Side-chain swaps in a nanobody designed against a Halomonas DUF4123 protein

The site on this DUF4123 domain-containing protein from Halomonas is built largely from loops, and it mixes charged, aromatic and aliphatic side chains. A binder must cover the nonpolar surface while compensating the polar groups for the water it displaces. All structures and outcomes here are computed, and none has been tested in the laboratory.

The target sequence, possibly a single domain of the protein, is: MSSTWMMIDGKLNPQAMQSLYTQGMAEEVRPILLGTPYAPIAASGPLLARIGDDSQLHEHWRANESPALHAWCLNSSLPALSLVAHWRRRLLLQGPQGRRLWLRYADARVITRGLAHAVFPRGFWHATTSLQLAANQGACSLLPEPDWEEPSTPTMTPHFSLGEQQLALLSPLSRTQEMPT

The starting nanobody, of 124 residues, is: QVQLQESGGGLVQPGGSLRLSCAASGRTSSTFAVGWFRQAPGKGREFVASINAYDGYLDYTDSVKGRFTISRDNAKNTMYLQMNNLKPEDTATYYCARLLDPFRLYSAESYDHWGQGTQVTVSS

A model of the two together, with the target as the first chain:
């Protein structure tokens, strides 16, 4: 059975981690970086929030405002801990010239651009059945990848690679200067 | 606030070695990484190397891999850049800087709290 989760960028939403734990906001909160060497900055990292029909978080997302500014939703069949591990494996990428890069996948604008240009590698969306990039847009169904085997190795190492062309498509002219705002 | 001071630059022959130091003072608890950049005359600052404050990951630009080694002495709040087999192309002013934001590791705009720089000249 699939659950609906909202992916929230804690850097874009500085009070999100604290707000999400208040009653009525979300059914469950999973900061991706908590329990990793990056735990001291977990509030600034990607945050997963399981949402139900009555979650107040929907109203903020609909308005595109804190704590859900540029957030997006996904439906996943994974249990919560497996979902956290899944997204930890996608945070750090192998970039060109052997450089390690962070993917800001909790920003809906990054996901929108990556999908529009078919940037994401095979297996990136494992066990994700659909996603919705904004409340005023329709859900995007994702094709199953039944032959994909999710890595079982440590989560905070690069498991995916993007080349210069793929990275440029995620970071359009002038947009790298806009993304951290 | 944090202050960074580079030292150890100088004039050296091709194939020689230098060790640069970056001493930090003040508050460093929010630092994501500390890195070295260099600037040749008439050029912008380019990334050379960095060390991640959380997991110790070392990153180098391709032109220095195998020749330069970044390291850190936490007790002294000092970062080092050991530069071996120096080439004329390594001639530049070297700066250390602090990264607060894990995104844009290789862009000079993502770094703050720059030091004053130390000159490295590799010439016959």

Numbering runs sequentially along each chain and follows no antibody scheme. At the start, the binder's Phe32 in CDR1 and Asn52, Tyr54 and Asp55 in CDR2 surround target Tyr38. Binder Asp55 and Tyr57 meet target Arg100, and CDR3 lies along the target stretch from Arg99 to Arg104. Each mutant is made from the best design so far, called the reference, and compared with it.

Y106D, in CDR3, is predicted to bind better and becomes the reference. The tyrosine packs on target Arg99 and Leu101 and hydrogen-bonds to the backbone of target Arg100, whereas the aspartate keeps only the Arg99 contact. The pose shifts: binder Phe103 trades its packing on target Trp102 and Arg104 for a backbone hydrogen bond with Trp102, and the binder's own Arg104 pairs with target Glu164. The gain may reflect this reseating, or a negative charge near target arginines, although Asp106 forms no salt bridge.

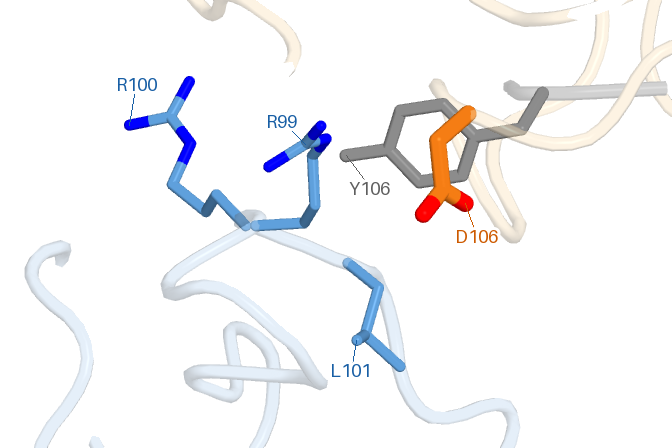
Y106D beside target Arg99, Arg100 and Leu101, with the old side chain gray, the new one orange and target residues blue. Only one of the repeated predictions is pictured each time, with dashes for its possible hydrogen bonds; only those that persist from model to model count as bonds in the text.

With S30N/L105R/S107W, computed binding goes down. In the reference, binder Ser30 in CDR1 and Ser107 in CDR3 have no steady target contact, and binder Leu105 only grazes target Arg100. The mutant cannot be placed reliably. An added arginine may be repelled by this basic surface, but the swaps are not tested separately.

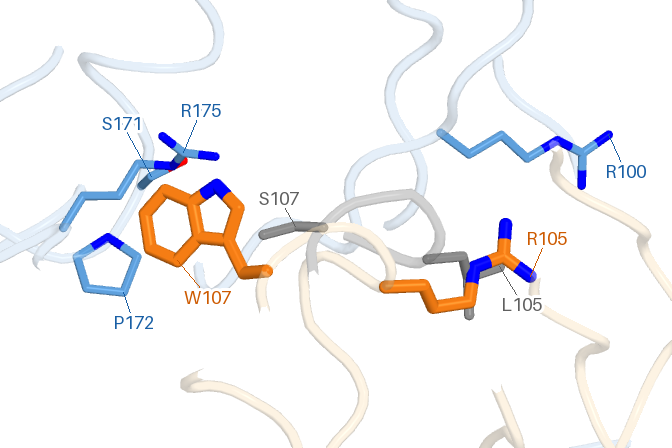
S107W and L105R near target Arg100, Ser171, Pro172 and Arg175.

Y54M/Y57Q/E109W ranks far lower, and its pose is uncertain. It removes the CDR2 ring at 54, which covers target Tyr38, Pro40 and Ile41, and the ring at 57, which lies on target Arg100. Flexible methionine and glutamine probably replace these flat surfaces poorly. Binder Glu109 has no steady contact to lose, but its swap also removes a negative charge and may contribute.

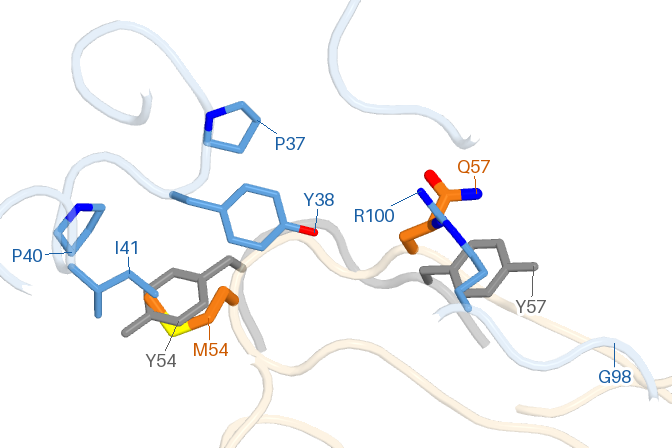
Y54M and Y57Q with target Tyr38, Pro40, Ile41 and Arg100.

Y57W/D59E/D106Q/E109Q is expected to reduce affinity. Binder Trp57 still lies on target Arg100, and the longer Glu59 keeps target Arg99 while reaching Arg100 and its backbone. Binder Gln106 touches target Leu101 in place of Arg99, and binder Gln109 brushes target Gln177 and Glu178. In the shifted pose, binder Pro102 and Phe103 gain nonpolar contacts, while binder Phe32 leaves target Ile41 and the hydrogen bonds from binder Thr61 and Phe103 to target Arg99 and Trp102 disappear. The new packing may not repay those losses and the removal of two acids.

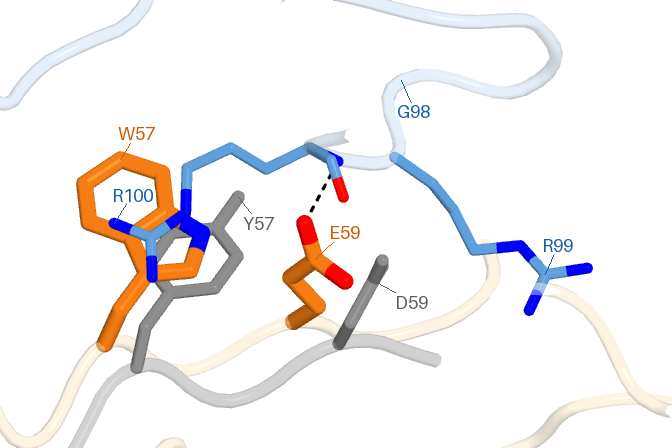
D59E and Y57W against target Gly98, Arg99 and Arg100.

Predicted binding is sharply reduced by D101G alone. This CDR3 aspartate forms a salt bridge with target Arg104 in the reference, and no dependable pose emerges without it. Glycine removes the charge and also frees the backbone, so both a lost ion pair and a looser loop are plausible causes.

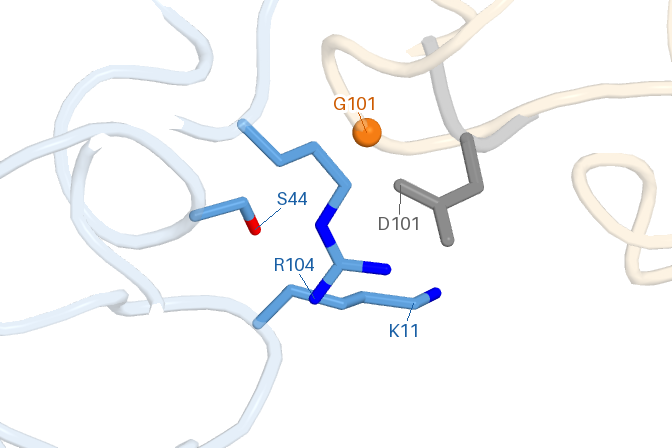
D101G near target Lys11, Ser44 and Arg104.

D106L is predicted to bind worse and has no well-defined placement. Leucine is close in size to the aspartate that rests on target Arg99, but it is nonpolar. Aspartate now outranks both tyrosine and leucine here, and the mutant carrying glutamine also ranks lower, which suggests that charge matters more than bulk at this position.

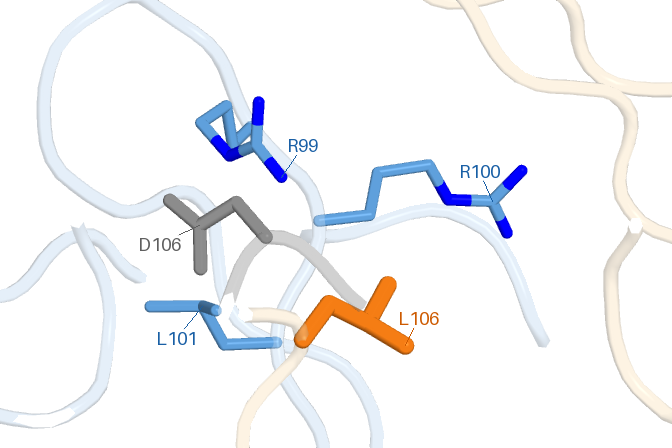
D106L beside target Arg99, Arg100 and Leu101.

F32Y/N52D/S107W/S110L is expected to enhance affinity, and all four swaps pass into the new reference. Binder Tyr32 keeps the packing on target Tyr38 and Trp102, gives up Ile41 and adds a hydrogen bond to Trp102. Binder Asp52 retains the asparagine's hydrogen bond to target Tyr38, packs on that ring and adds a salt bridge with target Arg100. Binder Trp107 reaches target Leu167, packing on it and hydrogen-bonding to its backbone, where serine had no steady partner. Position 110 remains out of contact.

The pose also moves, bringing binder Pro102 onto target Ile41 and binder Phe103 onto target Lys11 and Leu33. Binder Asp101 now pairs with target Lys11, and Asp106 is left at the periphery. The hydrogen bonds from binder Thr61 and Phe103 to target Arg99 and Trp102 are lost, as is the salt bridge to target Glu164. The added polar bonds and packing could each help, and no single swap can be credited.

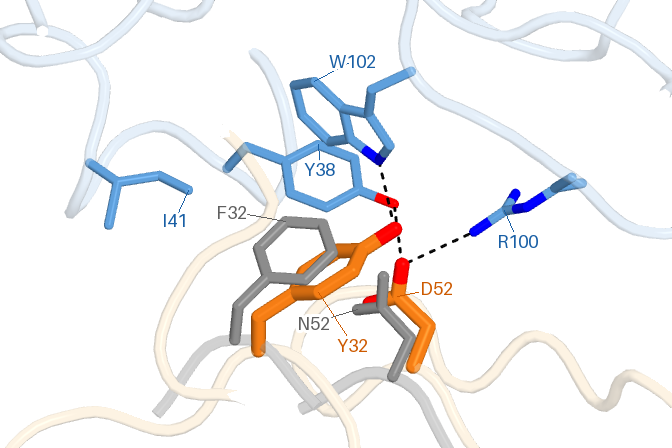
F32Y and N52D among target Tyr38, Ile41, Arg100 and Trp102.

Computed binding goes down steeply with D55F. The CDR2 aspartate packs on target Pro37, hydrogen-bonds to target Tyr38 and forms a salt bridge with target Arg100. Phenylalanine can make neither polar bond and needs more room, which probably explains why the mutant settles into no reliable pose.

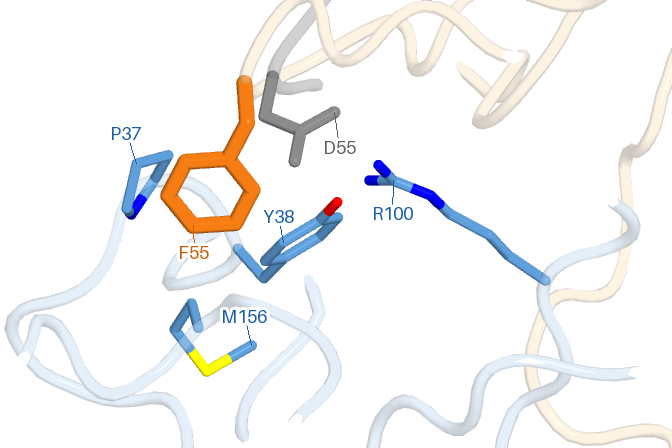
D55F next to target Pro37, Tyr38, Arg100 and Met156.

F103L ranks lower. The CDR3 ring sits among target Lys11, Leu33, Ile41, Ser44, Gly45, Trp102 and Arg104. Leucine keeps the backbone hydrogen bond to target Arg104 and some of the packing, but no longer reaches Leu33, Ile41 or Gly45. Binder Pro102 also leaves target Ile41, and binder Trp107 loses its hydrogen bond to target Leu167. A smaller nonpolar side chain appears to underfill this pocket.

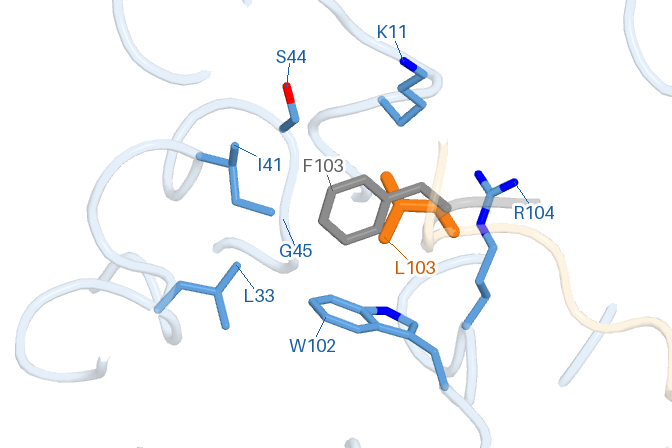
F103L among target Lys11, Leu33, Ile41, Ser44, Gly45, Trp102 and Arg104.

Y54F is expected to reduce affinity. Phenylalanine packs on target Tyr38, Pro40 and Ile41 as the tyrosine does, and the deleted hydroxyl has no identified hydrogen bond, so the local contacts do not explain the result. The effect may be indirect, since binder Pro102 loses target Ile41 and binder Phe103 loses target Leu33.

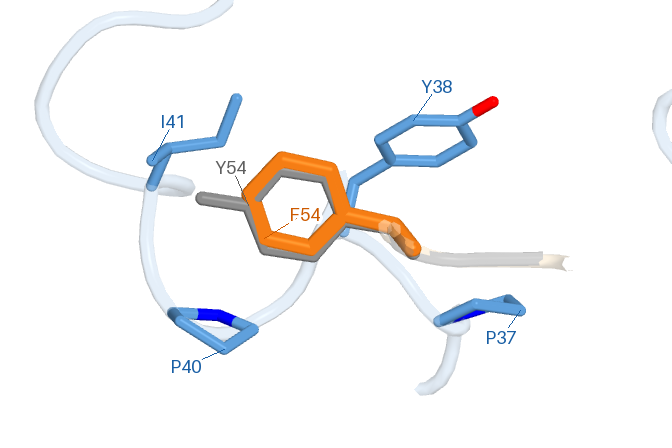
Y54F against target Pro37, Tyr38, Pro40 and Ile41.

D52A/Y57D/D101N is predicted to bind far worse, with no trustworthy pose. Alanine cannot make the bonds from binder Asp52 to target Tyr38 and Arg100, and asparagine keeps the shape of binder Asp101 without the charge that pairs with target Lys11. The new acid at 57 costs the ring on target Arg100 and does not make up for these changes. Losing established salt bridges is a likely cause.

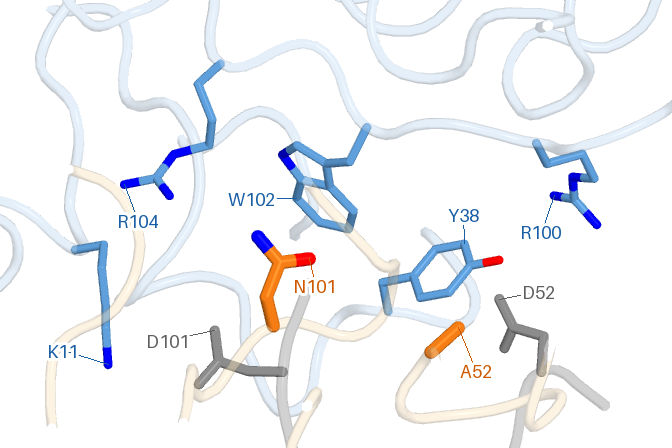
D101N and D52A with target Lys11, Tyr38, Arg100, Trp102 and Arg104.

For Y32Q/D52A/D59N/D106Q, predicted binding is greatly reduced and the placement is unresolved. The mutant removes the binder ring on target Tyr38 and Trp102, along with three acids. Of these, Asp52 pairs with target Arg100, Asp59 packs on target Arg99 and hydrogen-bonds to the Arg100 backbone, and Asp106 only skims target Ser171 and Pro172. Lost packing and lost charge cannot be told apart here.

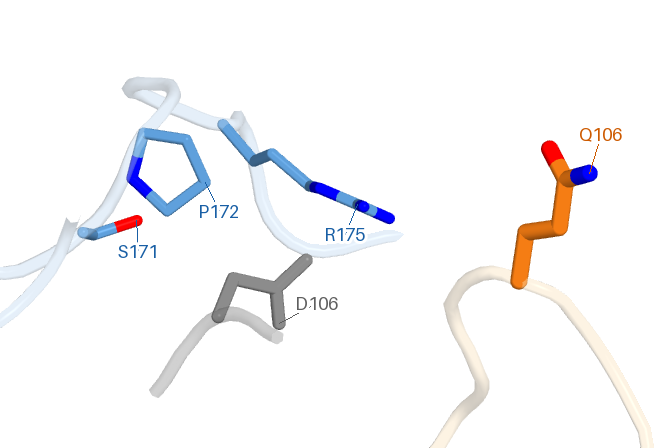
D106Q near target Ser171, Pro172 and Arg175, with the mutant laid onto the reference pose.

Y57K/D59H/D101L also ranks far lower and lacks a credible pose. Lysine replaces the binder ring on target Arg100 with a like charge, histidine replaces the acid beside target Arg99, and leucine cannot form the salt bridge with target Lys11. Each swap makes the binder less negative, so an electrostatic mismatch is a reasonable inference.

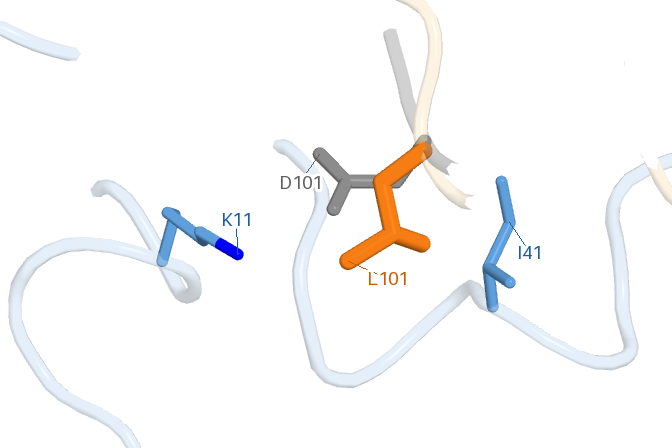
D101L near target Lys11 and Ile41, with the mutant laid onto the reference pose.

D55F/D59G/L110M is expected to reduce affinity severely, and again the binder cannot be positioned with confidence. Glycine strips away the binder side chain lying on target Arg99, while binder Leu110 has no steady contact. D55F, which removes the bonds to target Tyr38 and Arg100, causes a large predicted loss by itself, so little can be concluded about the other swaps.

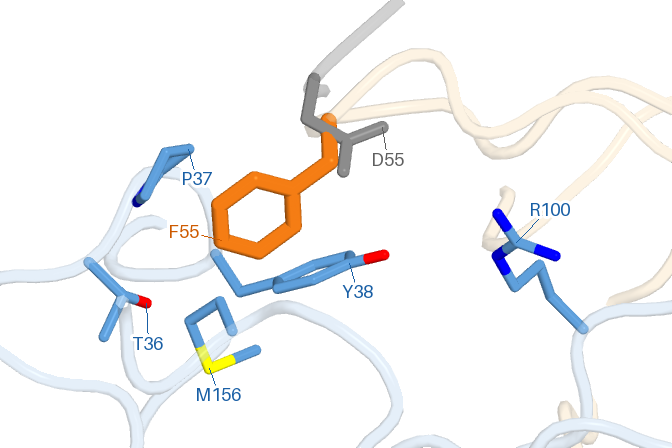
D55F with target Thr36, Pro37, Tyr38, Arg100 and Met156.

Computed binding goes up with S30N/L105D/Y111W, which becomes the reference. Binder Leu105 packs on target Arg104, whereas Asp105 forms a salt bridge with it and touches target Pro172. Binder positions 30 and 111 have no steady contact before or after, and binder Trp107 loses its hydrogen bond to target Leu167. The new ion pair is the most evident explanation, though it is not isolated. It also fits the lower rank of the earlier mutant with arginine at 105, whose other swaps are both present here.

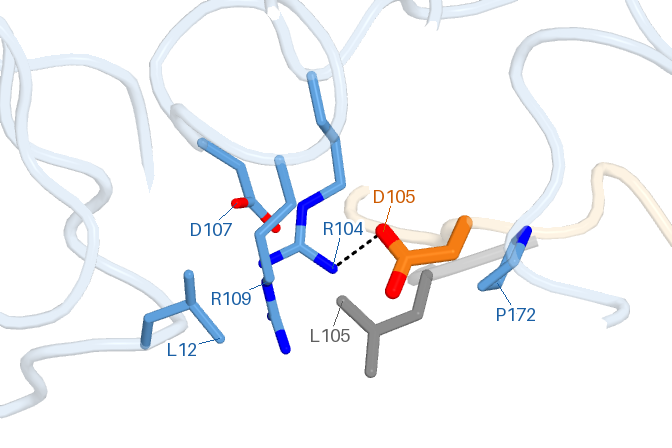
L105D near target Leu12, Arg104, Asp107, Arg109 and Pro172.

Y32K/D101G/F103Y/R104A is predicted to bind much worse and yields no reliable pose. Lysine replaces the binder ring on target Tyr38 and Trp102, glycine removes the partner of target Lys11, and tyrosine brings a hydroxyl to the largely nonpolar pocket around binder Phe103. The binder's Arg104 has only marginal contact with target Arg104 to lose. D101G alone has a large effect in an earlier reference and may be sufficient here.

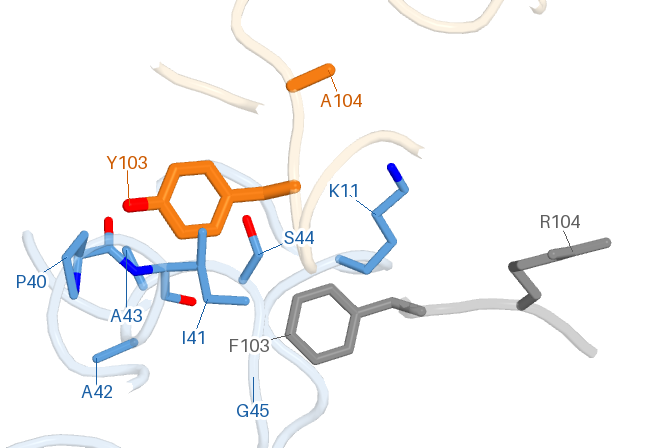
F103Y and R104A near target Lys11, Pro40, Ile41, Ser44 and Gly45, with the mutant laid onto the reference pose.

The best design carries S30N/F32Y/N52D/L105D/Y106D/S107W/S110L/Y111W. It ranks far higher than the start, and its interface is modelled with confidence. Its sequence is: QVQLQESGGGLVQPGGSLRLSCAASGRTSNTYAVGWFRQAPGKGREFVASIDAYDGYLDYTDSVKGRFTISRDNAKNTMYLQMNNLKPEDTATYYCARLLDPFRDDWAELWDHWGQGTQVTVSS

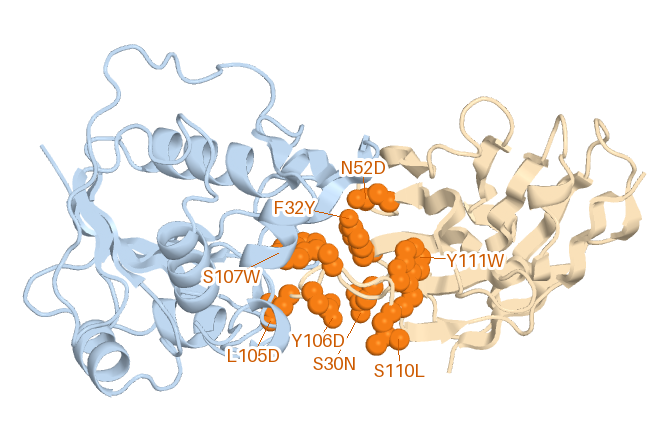
The whole final complex, with the target pale blue, the binder pale orange and side chains that differ from the start shown as orange spheres.

The predictions favor a binder that meets this target's basic residues with acids and its nonpolar patches with rings. Binder Asp52 and Asp55 pair with target Arg100 and hydrogen-bond to Tyr38, Asp101 pairs with target Lys11, Asp105 with target Arg104, and Asp59 and Glu109 with target Arg99. Single swaps most strongly support the aspartates at 55 and 101, and also favor one at 106, although it ends outside the main contacts.

For packing, the predictions favor binder Phe103 in the pocket by target Leu33 and Ile41, and Tyr54 over target Pro37, Tyr38, Pro40 and Ile41. With less direct support, they favor binder Tyr32 on target Tyr38 and Trp102, Tyr57 on target Arg100, and Trp107 on target Leu167, Leu170 and Ser171. They argue against removing the paired acids, adding positive charge near the target's arginines, shrinking Phe103 or dropping the hydroxyl of Tyr54.